# A minibinder at the surface of Peptidase M15A

Our target was Peptidase M15A, with this sequence: MTRLTDHFTLEELTQSETATRRRIDNTPSPAIVENLTRTAQTLEQVRALLCSRPVLVSSGYRSPALNTAVGGAANSAHMTGLAADFICPGFGSPLEICRKIAASNIPFDQLIQEGTWVHIGLAPGGQKARQQVLTANFGVGGTTYTNGIA

Our starting point was this 68-residue minibinder: QSFEENMEELYEVIKRKFGEEAKEMKEILLEALRELAKFYGVEYLREIVNNPKFSIETLLNWYRKVMQ

Structure prediction before any mutation:
């Protein structure tokens, strides 16, 4: 078990049942581990903002092969270790969490209310964070994204 | 409807989405559903499994974290 920060380990930001069952290598490179450390540090800020309640991560780093296997979009932030999907049920709903983060000084590039979880993404080093805030909408034509938290 | 009937119902939603993969994992999925339902409640778990972006990986990763 490798701790990236006080409350987040490399294992929990890279583990995947799909990768295990399908024998997909999801080992991060050293550059990805550096990005995951930044992501873990941001998750520590999130945790503190959410009254230090446990933050449960479902997805962190996804290798390109894993991203394809789980039906992920060409989402570069998970594939570079700069994103995490999480919930914090001890604090509140994904909607409440997103509103809290959006009103904070946490330096996210992208924040998405995914209905039943939160996606947070960071800008690559040397790039300006967009501070983009989105809401996923689930309709008859599939998932769409709108600006803002609703 | 009883707690166990709710767990079977949620498993059937997962099975409809994921077919053979869910059938092969039935026992661990039911255990994950039971434990997560104790922690989050049945209705929130129902919303999770019905989210179009939901995956078996999501459920099992949360289950492993809860059981630590």
């Amino acid at each position: 078990m490798t701790r990236l920060t006080d409350h987040f380990t490399l294992e929990e930001l890279t583990q995947s049942e799909t990768a295990t069952r399908r024998r997909i290598d999801n080992t991060p490179s050293p550059a990805i581990v550096e990005n995951l450390t930044r992501t873990a540090q941001t998750l520590e800020q999130v945790r503190a903002l959410l009254c230090s309640r446990p933050v449960l991560v479902s997805s962190g780093y996804r290798s390109p092969a894993l991203n394809t296997a789980v039906g992920g979009a060409a989402n570069s932030a998970h594939m570079t270790g700069l994103a995490a999907d999480f919930i914090c049920p001890g604090f509140g709903s994904p909607l409440e969490i997103c509103r809290k983060i959006a009103a904070s000084n946490i330096p996210f590039d992208q924040l998405i209310q995914e209905g039943t979880w939160v996606h947070i993404g960071l800008a690559p080093g040397g790039q300006k964070a967009r501070q983009q805030v989105l809401t996923a909408n689930f309709g008859v034509g599939g998932t769409t994204y709108t600006n803002g938290i609703a | 409807q009883s707690f166990e009937e709710n767990m079977e119902e949620l498993y059937e939603v997962i099975k409809r989405k994921f077919g053979e993969e869910a059938k092969e994992m039935k026992e661990i999925l039911l255990e994950a559903l039971r434990e997560l339902a104790k922690f989050y409640g049945v209705e929130y778990l129902r919303e999770i499994v019905n989210n179009p972006k939901f995956s078996i990986e999501t459920l099992l990763n949360w289950y492993r974290k809860v059981m630590q």

The site on the target included a polar stretch from Gln15 to Arg22, strand residues such as Leu56, Ser58 and Ile87, and a loop from Glu114 to Trp117, with Phe138 nearby. Every structure and every verdict on binding here came from computation, not from experiment. In each round, a variant was compared with the best design so far, which I'll call the baseline.

## Helix 4 and the polar stretch

Round 1 tried E57D, shortening an acidic side chain in the binder's helix 4. The starting design could not be placed reliably on the target, so Glu57 had no contacts we could trust. Against the target, the variant was predicted to perform far better, and it became the baseline.

Asp57 nestled against the target's Ser16 and Thr18, hydrogen-bonding to both and to the backbone of Glu17 and Thr18. Aspartate often caps exposed backbone NH groups at the start of a helix, and glutamate was probably too long to do that here.

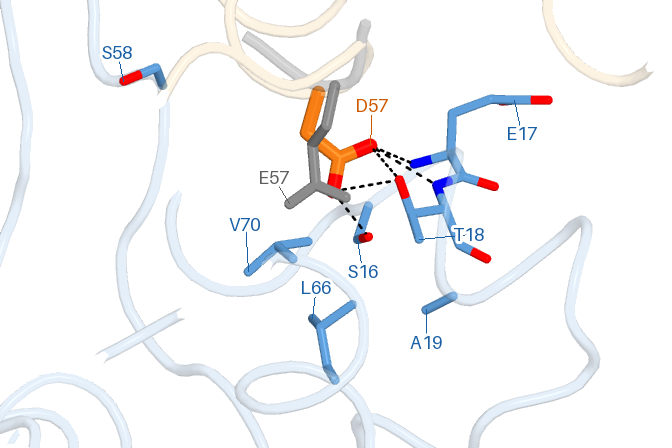
E57D near the target's Ser16, Glu17 and Thr18, with the old side chain gray, the new one orange and target residues blue. These views use one predicted model apiece and draw its polar contacts as dashes; the text follows the consensus of the predictions, so the two can differ.

Round 2 moved a turn along the helix with N61S. The binder's Asn61 had touched the target's Gln15 and Ser58 and hydrogen-bonded to the backbone of each. Predicted affinity went down sharply, and the baseline stood. Serine kept the link to Ser58 but lost Gln15, apparently being too short to bridge these separate segments of the target.

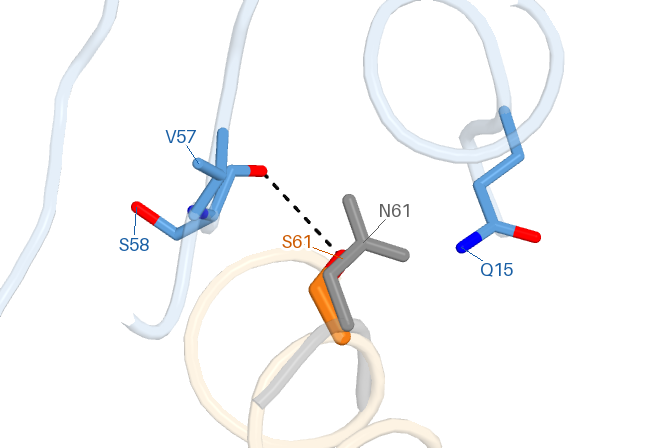
N61S with the target's Gln15, Val57 and Ser58.

Round 3 tried D57L, replacing the aspartate bonded to the target's Ser16, Glu17 and Thr18. With leucine there, the complex was expected to be far less stable, so Asp57 stayed. The variant had no dependable placement on the target. Leucine branches much as aspartate does, but its side chain cannot accept hydrogen bonds, which suggested that this spot needed polarity as well as a short reach.

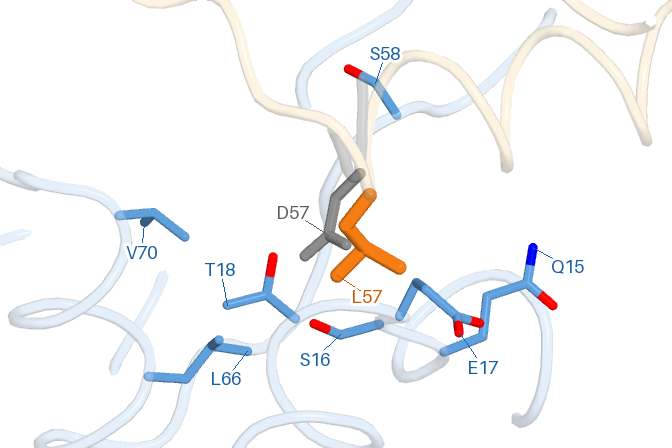
D57L laid onto the earlier design's pose, near the target's Ser16, Glu17 and Thr18.

## The binder's loop and the nearby helices

Round 4 took us to the loop before helix 4, with K53M. The binder's Lys53 had lain against the target's Glu114, Trp117 and Phe138, making a salt bridge to Glu114 and a hydrogen bond to Tyr145. Introduced into this binder, K53M was a roughly neutral change for predicted binding, and it was not kept. Methionine gave up the polar links but preserved the packing, so lysine's hydrocarbon stem may have mattered more than its charged tip.

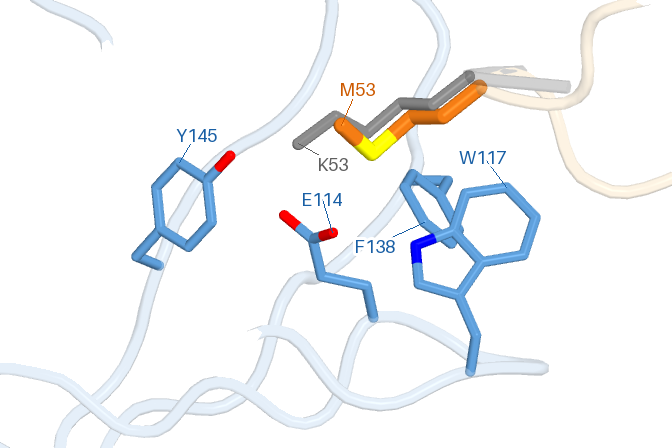
K53M among the target's Glu114, Trp117, Phe138 and Tyr145.

Round 5 paired M25Y in helix 2 with T58Q in helix 4. The binder's Met25 had rested on the target's Glu17 and Arg21, and Thr58 on the target's Ser58 and Trp117. Once both mutations were introduced, the modelled interaction weakened, and neither was retained.

Tyr25 touched only Arg21, which also gained a salt bridge from the binder's Glu21, while Gln58 kept threonine's partners. Losing the contact with Glu17 may have hurt, but the round could not separate the two mutations.

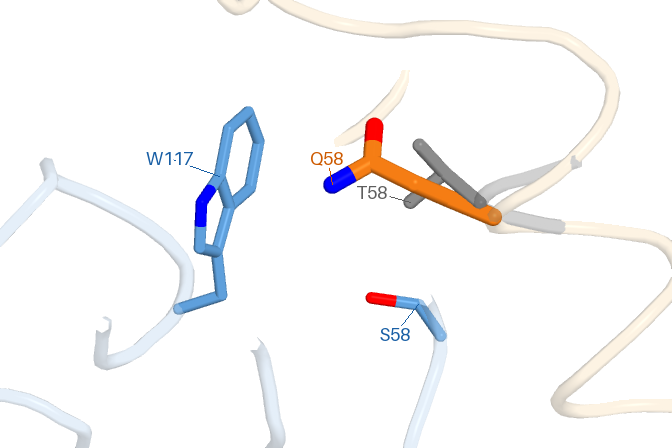
T58Q beside the target's Ser58 and Trp117.

Round 6 tested N51H in the loop. The binder's Asn51 had hydrogen-bonded to the target's Thr116 and the backbone of Glu114, while leaning on Trp117 and Phe138. The variant was predicted to perform worse than the baseline and was set aside. Histidine kept the backbone bond and the aromatic neighbors but merely touched Thr116, and the binder's Asp57 lost its packing against the target's Thr18. The ring probably could not reproduce the amide's hydrogen-bonding geometry.

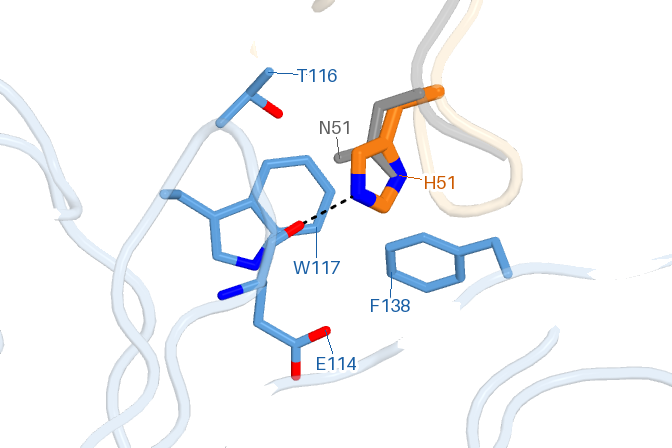
N51H with the target's Glu114, Thr116, Trp117 and Phe138.

## Along helix 4 and back to the loop

Round 7 brought W62M. The binder's Trp62 had spread across the target's Leu56, Val57, Ser58, Ile87 and Trp117, with a hydrogen bond to the Leu56 backbone. Predicted affinity stayed about the same, and the baseline was unchanged.

Methionine reached only Ser58 and Ile87. Elsewhere, the binder's Lys65 gained contact with the target's Glu12, and the binder's Ile48 left the target's Thr116. A smaller, flexible hydrophobic residue seemed sufficient, although the contacts did not explain why so much could be lost so cheaply.

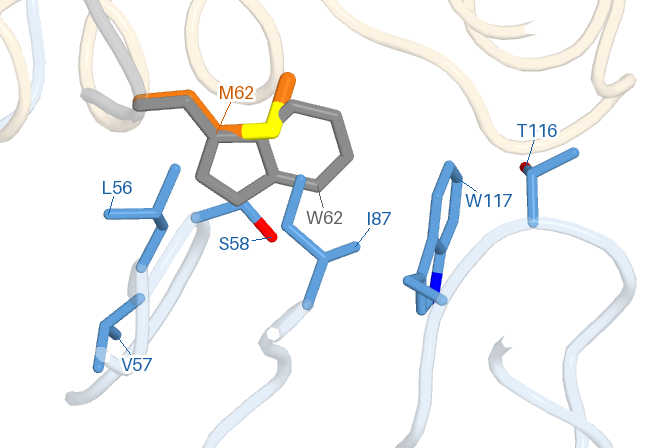
W62M near the target's Leu56, Ser58, Ile87 and Trp117.

Round 8 tried N61L, at the asparagine that bridged the backbones of the target's Gln15 and Ser58. With this mutation, the complex was computed to be far less stable, so Asn61 remained. Leucine touched both residues but hydrogen-bonded to neither, and the binder's Trp62, Lys65 and Val66 also lost contacts. Taken with the serine result, this suggested that position 61 needed both reach and a polar tip.

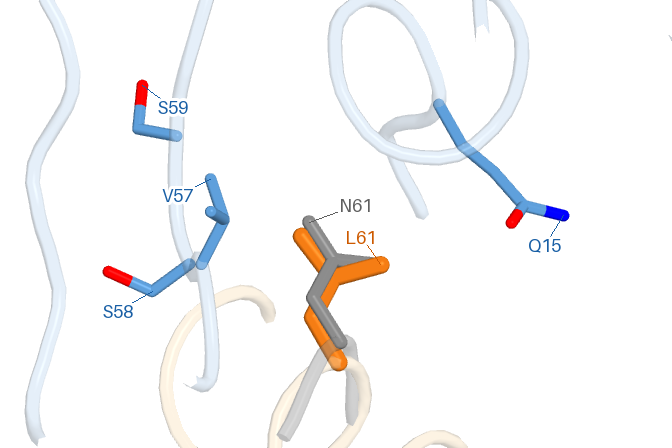
N61L beside the target's Gln15, Val57, Ser58 and Ser59.

Round 9 combined N51S with R64H. The binder's Asn51 had held the target's Glu114 backbone and Thr116, and its Arg64 had formed a salt bridge with the target's Glu17. Together, the mutations were a large setback for predicted binding, and both were dropped.

Ser51 still bonded to Thr116 but lost the target's Glu114, Trp117 and Phe138. His64 made no salt bridge and only grazed the target's Gln15. The binder's Thr58 and Trp62 also came away from Trp117. Either mutation, or both, could have caused the decline.

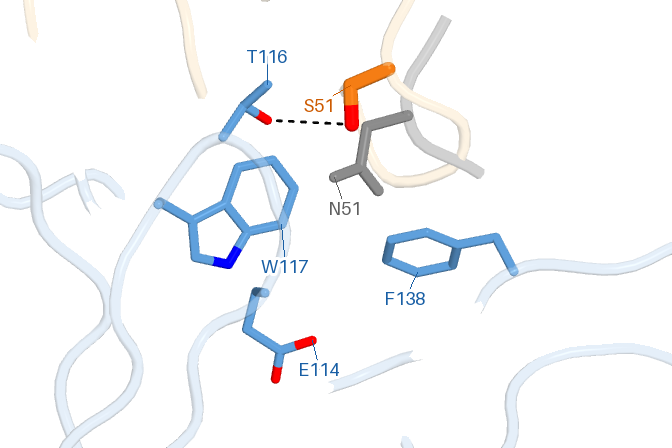
N51S with the target's Glu114, Thr116, Trp117 and Phe138.

## Helices 2 and 4, near the target's Leu56 and Glu17

Round 10 tried Y40M in helix 2, where the binder's Tyr40 had sat against the target's Leu56 and Pro89. Once it was introduced, the modelled interaction strengthened greatly, and this variant became the baseline. Met40 kept Pro89, while the binder's Phe39 took up contact with Leu56. A slimmer, flexible side chain may have let the helix settle more comfortably, though so modest a change in contacts hardly explained the size of the gain.

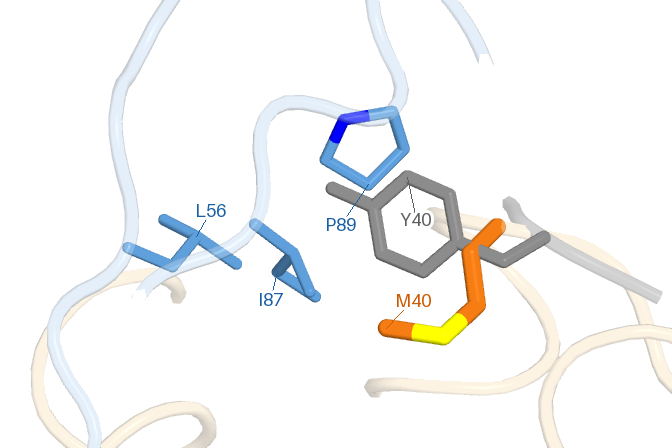
Y40M near the target's Leu56, Ile87 and Pro89.

Round 11 tested M25W, at the methionine lying on the target's Glu17 and Arg21. Against the target, this variant was predicted to perform worse, so Met25 stayed. Tryptophan touched the same residues, leaving no obvious cause. Perhaps a rigid aromatic ring fitted poorly between those long, charged side chains, which would also agree with the round that included M25Y.

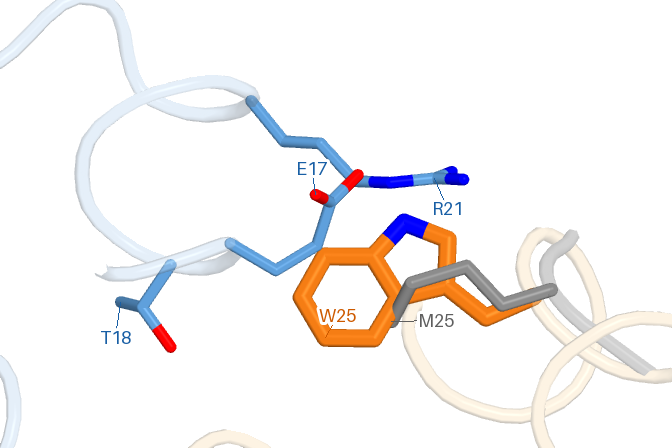
M25W beside the target's Glu17, Thr18 and Arg21.

Round 12 made L60I in helix 4, where the binder's Leu60 had touched the target's Glu17. Predicted affinity was essentially unchanged, and the baseline kept leucine. Isoleucine met the same partner, so this contact seemed indifferent to where the side chain branched.

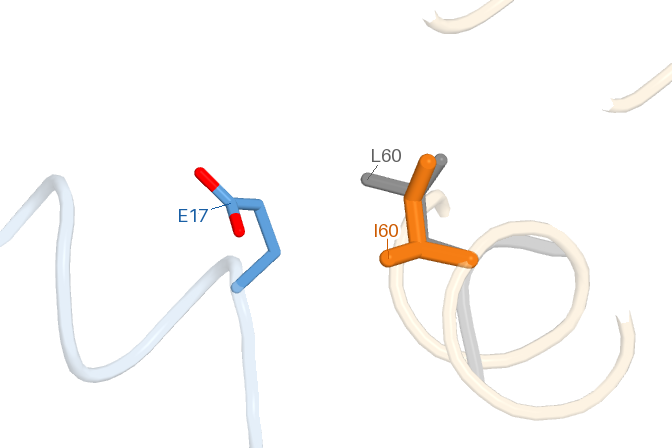
L60I next to the target's Glu17.

Round 13 tried K65Y. The binder's Lys65 had contacted the target's Glu12 and Leu56, with a salt bridge to Glu12 and a hydrogen bond to the His7 backbone. With tyrosine, the complex was expected to be about as stable as before, and the mutation was not adopted. Tyr65 lay against the target's Pro54 and Leu56, while the binder's Val66 lost touch with Leu56. New nonpolar contact plausibly offset the missing polar links.

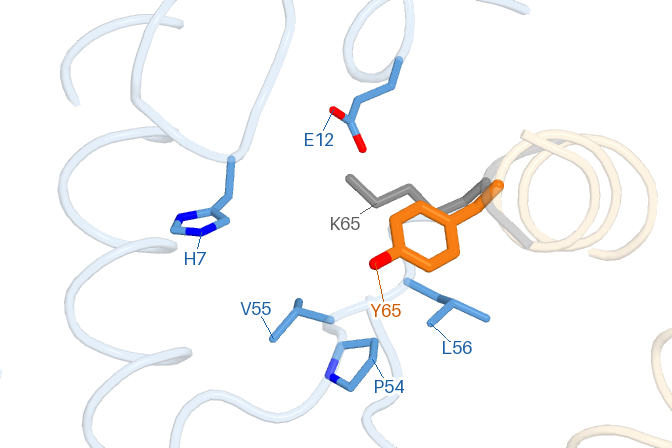
K65Y among the target's His7, Glu12, Pro54 and Leu56.

Round 14 returned to helix 2 with F39K. The binder's Phe39 had covered the target's Leu56 and Pro89. Introduced into this binder, F39K was about neutral for computed binding, so the baseline held. Lysine only brushed Pro89, and the binder's Met40 lost that contact too. This packing apparently contributed little, which cautioned against crediting Phe39 for the gain from Y40M.

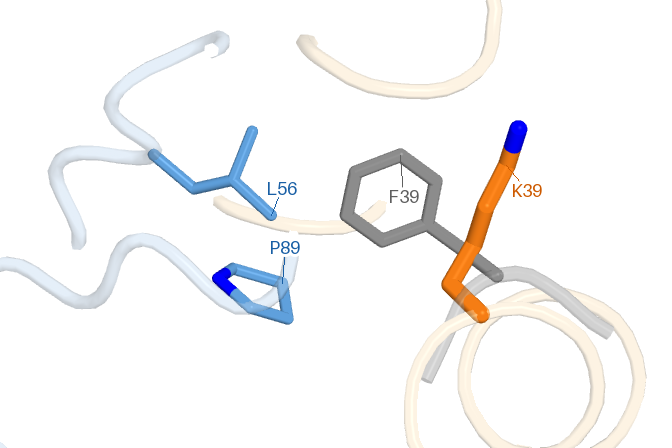
F39K with the target's Leu56 and Pro89.

## Around the target's Ser58 and Trp117

Round 15 combined S55T with W62M. The binder's Ser55, in the loop, had made no lasting contact, while its Trp62 had spanned the target's Leu56 to Ser58, Ile87 and Trp117. Once both were introduced, the predicted interaction strengthened, and the pair entered the baseline.

Thr55 reached the target's Val70, and Met62 rested on Leu56, Ser58 and Ile87. The binder's Tyr44 gained the target's Ile87 and Pro89, although the binder's Ile48 and Thr58 lost some packing. Threonine's extra methyl group offered a plausible explanation, since W62M alone had been neutral. But that test used an earlier baseline, and S55T was never tried alone, so the credit belonged to the pair.

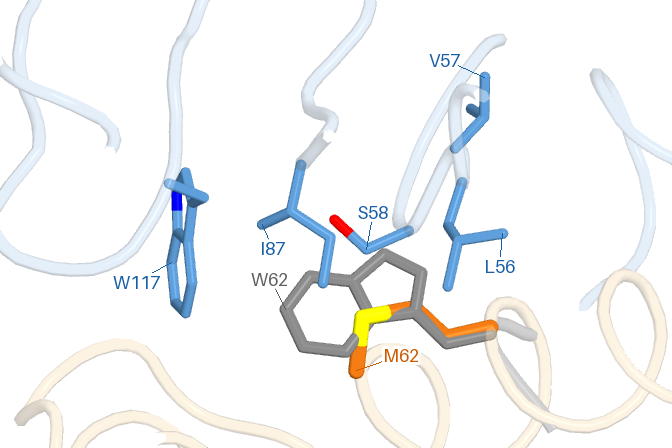
W62M with the target's Leu56, Val57, Ser58, Ile87 and Trp117.

Round 16 tested T58R, at a threonine that by then touched only the target's Trp117. The variant was predicted to perform on par with the baseline and was not carried forward. Arg58 kept Trp117, hydrogen-bonded to the target's Ser58 and formed a salt bridge with its Asp85, but also approached the target's Arg62. Repulsion between those positive charges may have cancelled the new attractions.

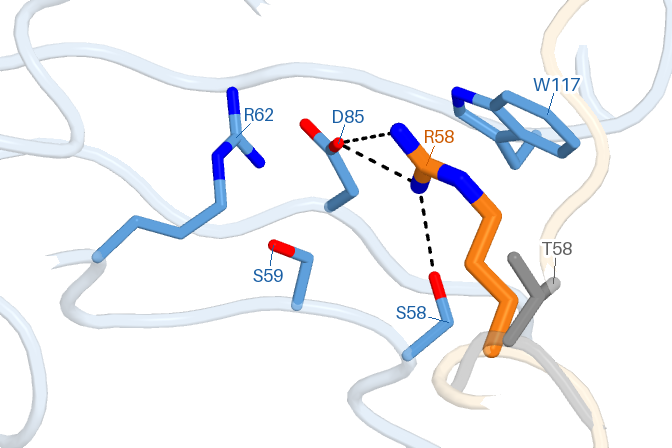
T58R among the target's Ser58, Arg62, Asp85 and Trp117.

Round 17 paired F54Y with D57A. The binder's Phe54 had only skimmed the target's Trp117, while its Asp57 had hydrogen-bonded to the target's Ser16, Glu17 and Thr18. With both mutations, the modelled complex was far less stable, and the baseline stood.

The binder shifted on the target. Tyr54 met the target's Ser58, and Ala57 was left with packing and a backbone hydrogen bond to Glu17. The binder's Glu21 and Glu24 lost their salt bridges, and its Glu21 and Lys53 ended up near like charges. Removing the aspartate was the likelier cause, given the other results at position 57, but this round did not isolate it.

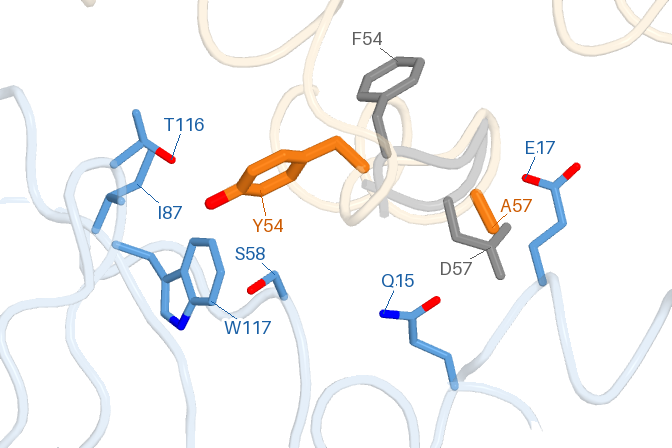
D57A and F54Y, with the old binder laid onto the new pose, near the target's Gln15, Glu17, Ser58 and Trp117.

## The whole interface

The best design overall came from round 15 and carried E57D, Y40M, S55T and W62M. It had a confidently modelled interface and was predicted to bind far better than the start.

Its sequence was: QSFEENMEELYEVIKRKFGEEAKEMKEILLEALRELAKFMGVEYLREIVNNPKFTIDTLLNMYRKVMQ

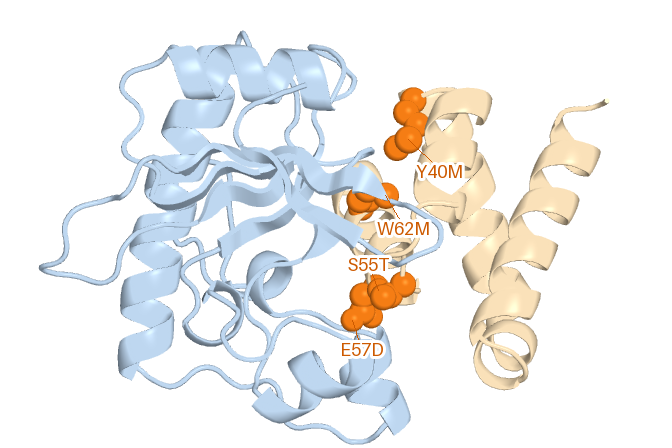
The final complex, with the target pale blue, the binder pale orange and the side chains that differ from the start as orange spheres.

So what did this target want from a binder? Above all, the predictions favored compact polar side chains that could hydrogen-bond to its backbone: Asp57 at the target's Ser16 to Thr18, Asn61 between the target's Gln15 and Ser58, and Asn51 at the target's Glu114 and Thr116. Around those anchors, they favored methionine over tyrosine at binder position 40, and Thr55 together with Met62, facing the target's nonpolar Val70, Leu56 and Ile87.

Binder positions 39, 53, 58, 60 and 65 each tolerated a substitution without predicted gain. The things to avoid, by these predictions, were bulky aromatics at positions 25 and 40, and any change to the reach or hydrogen-bonding groups at positions 51, 57 and 61.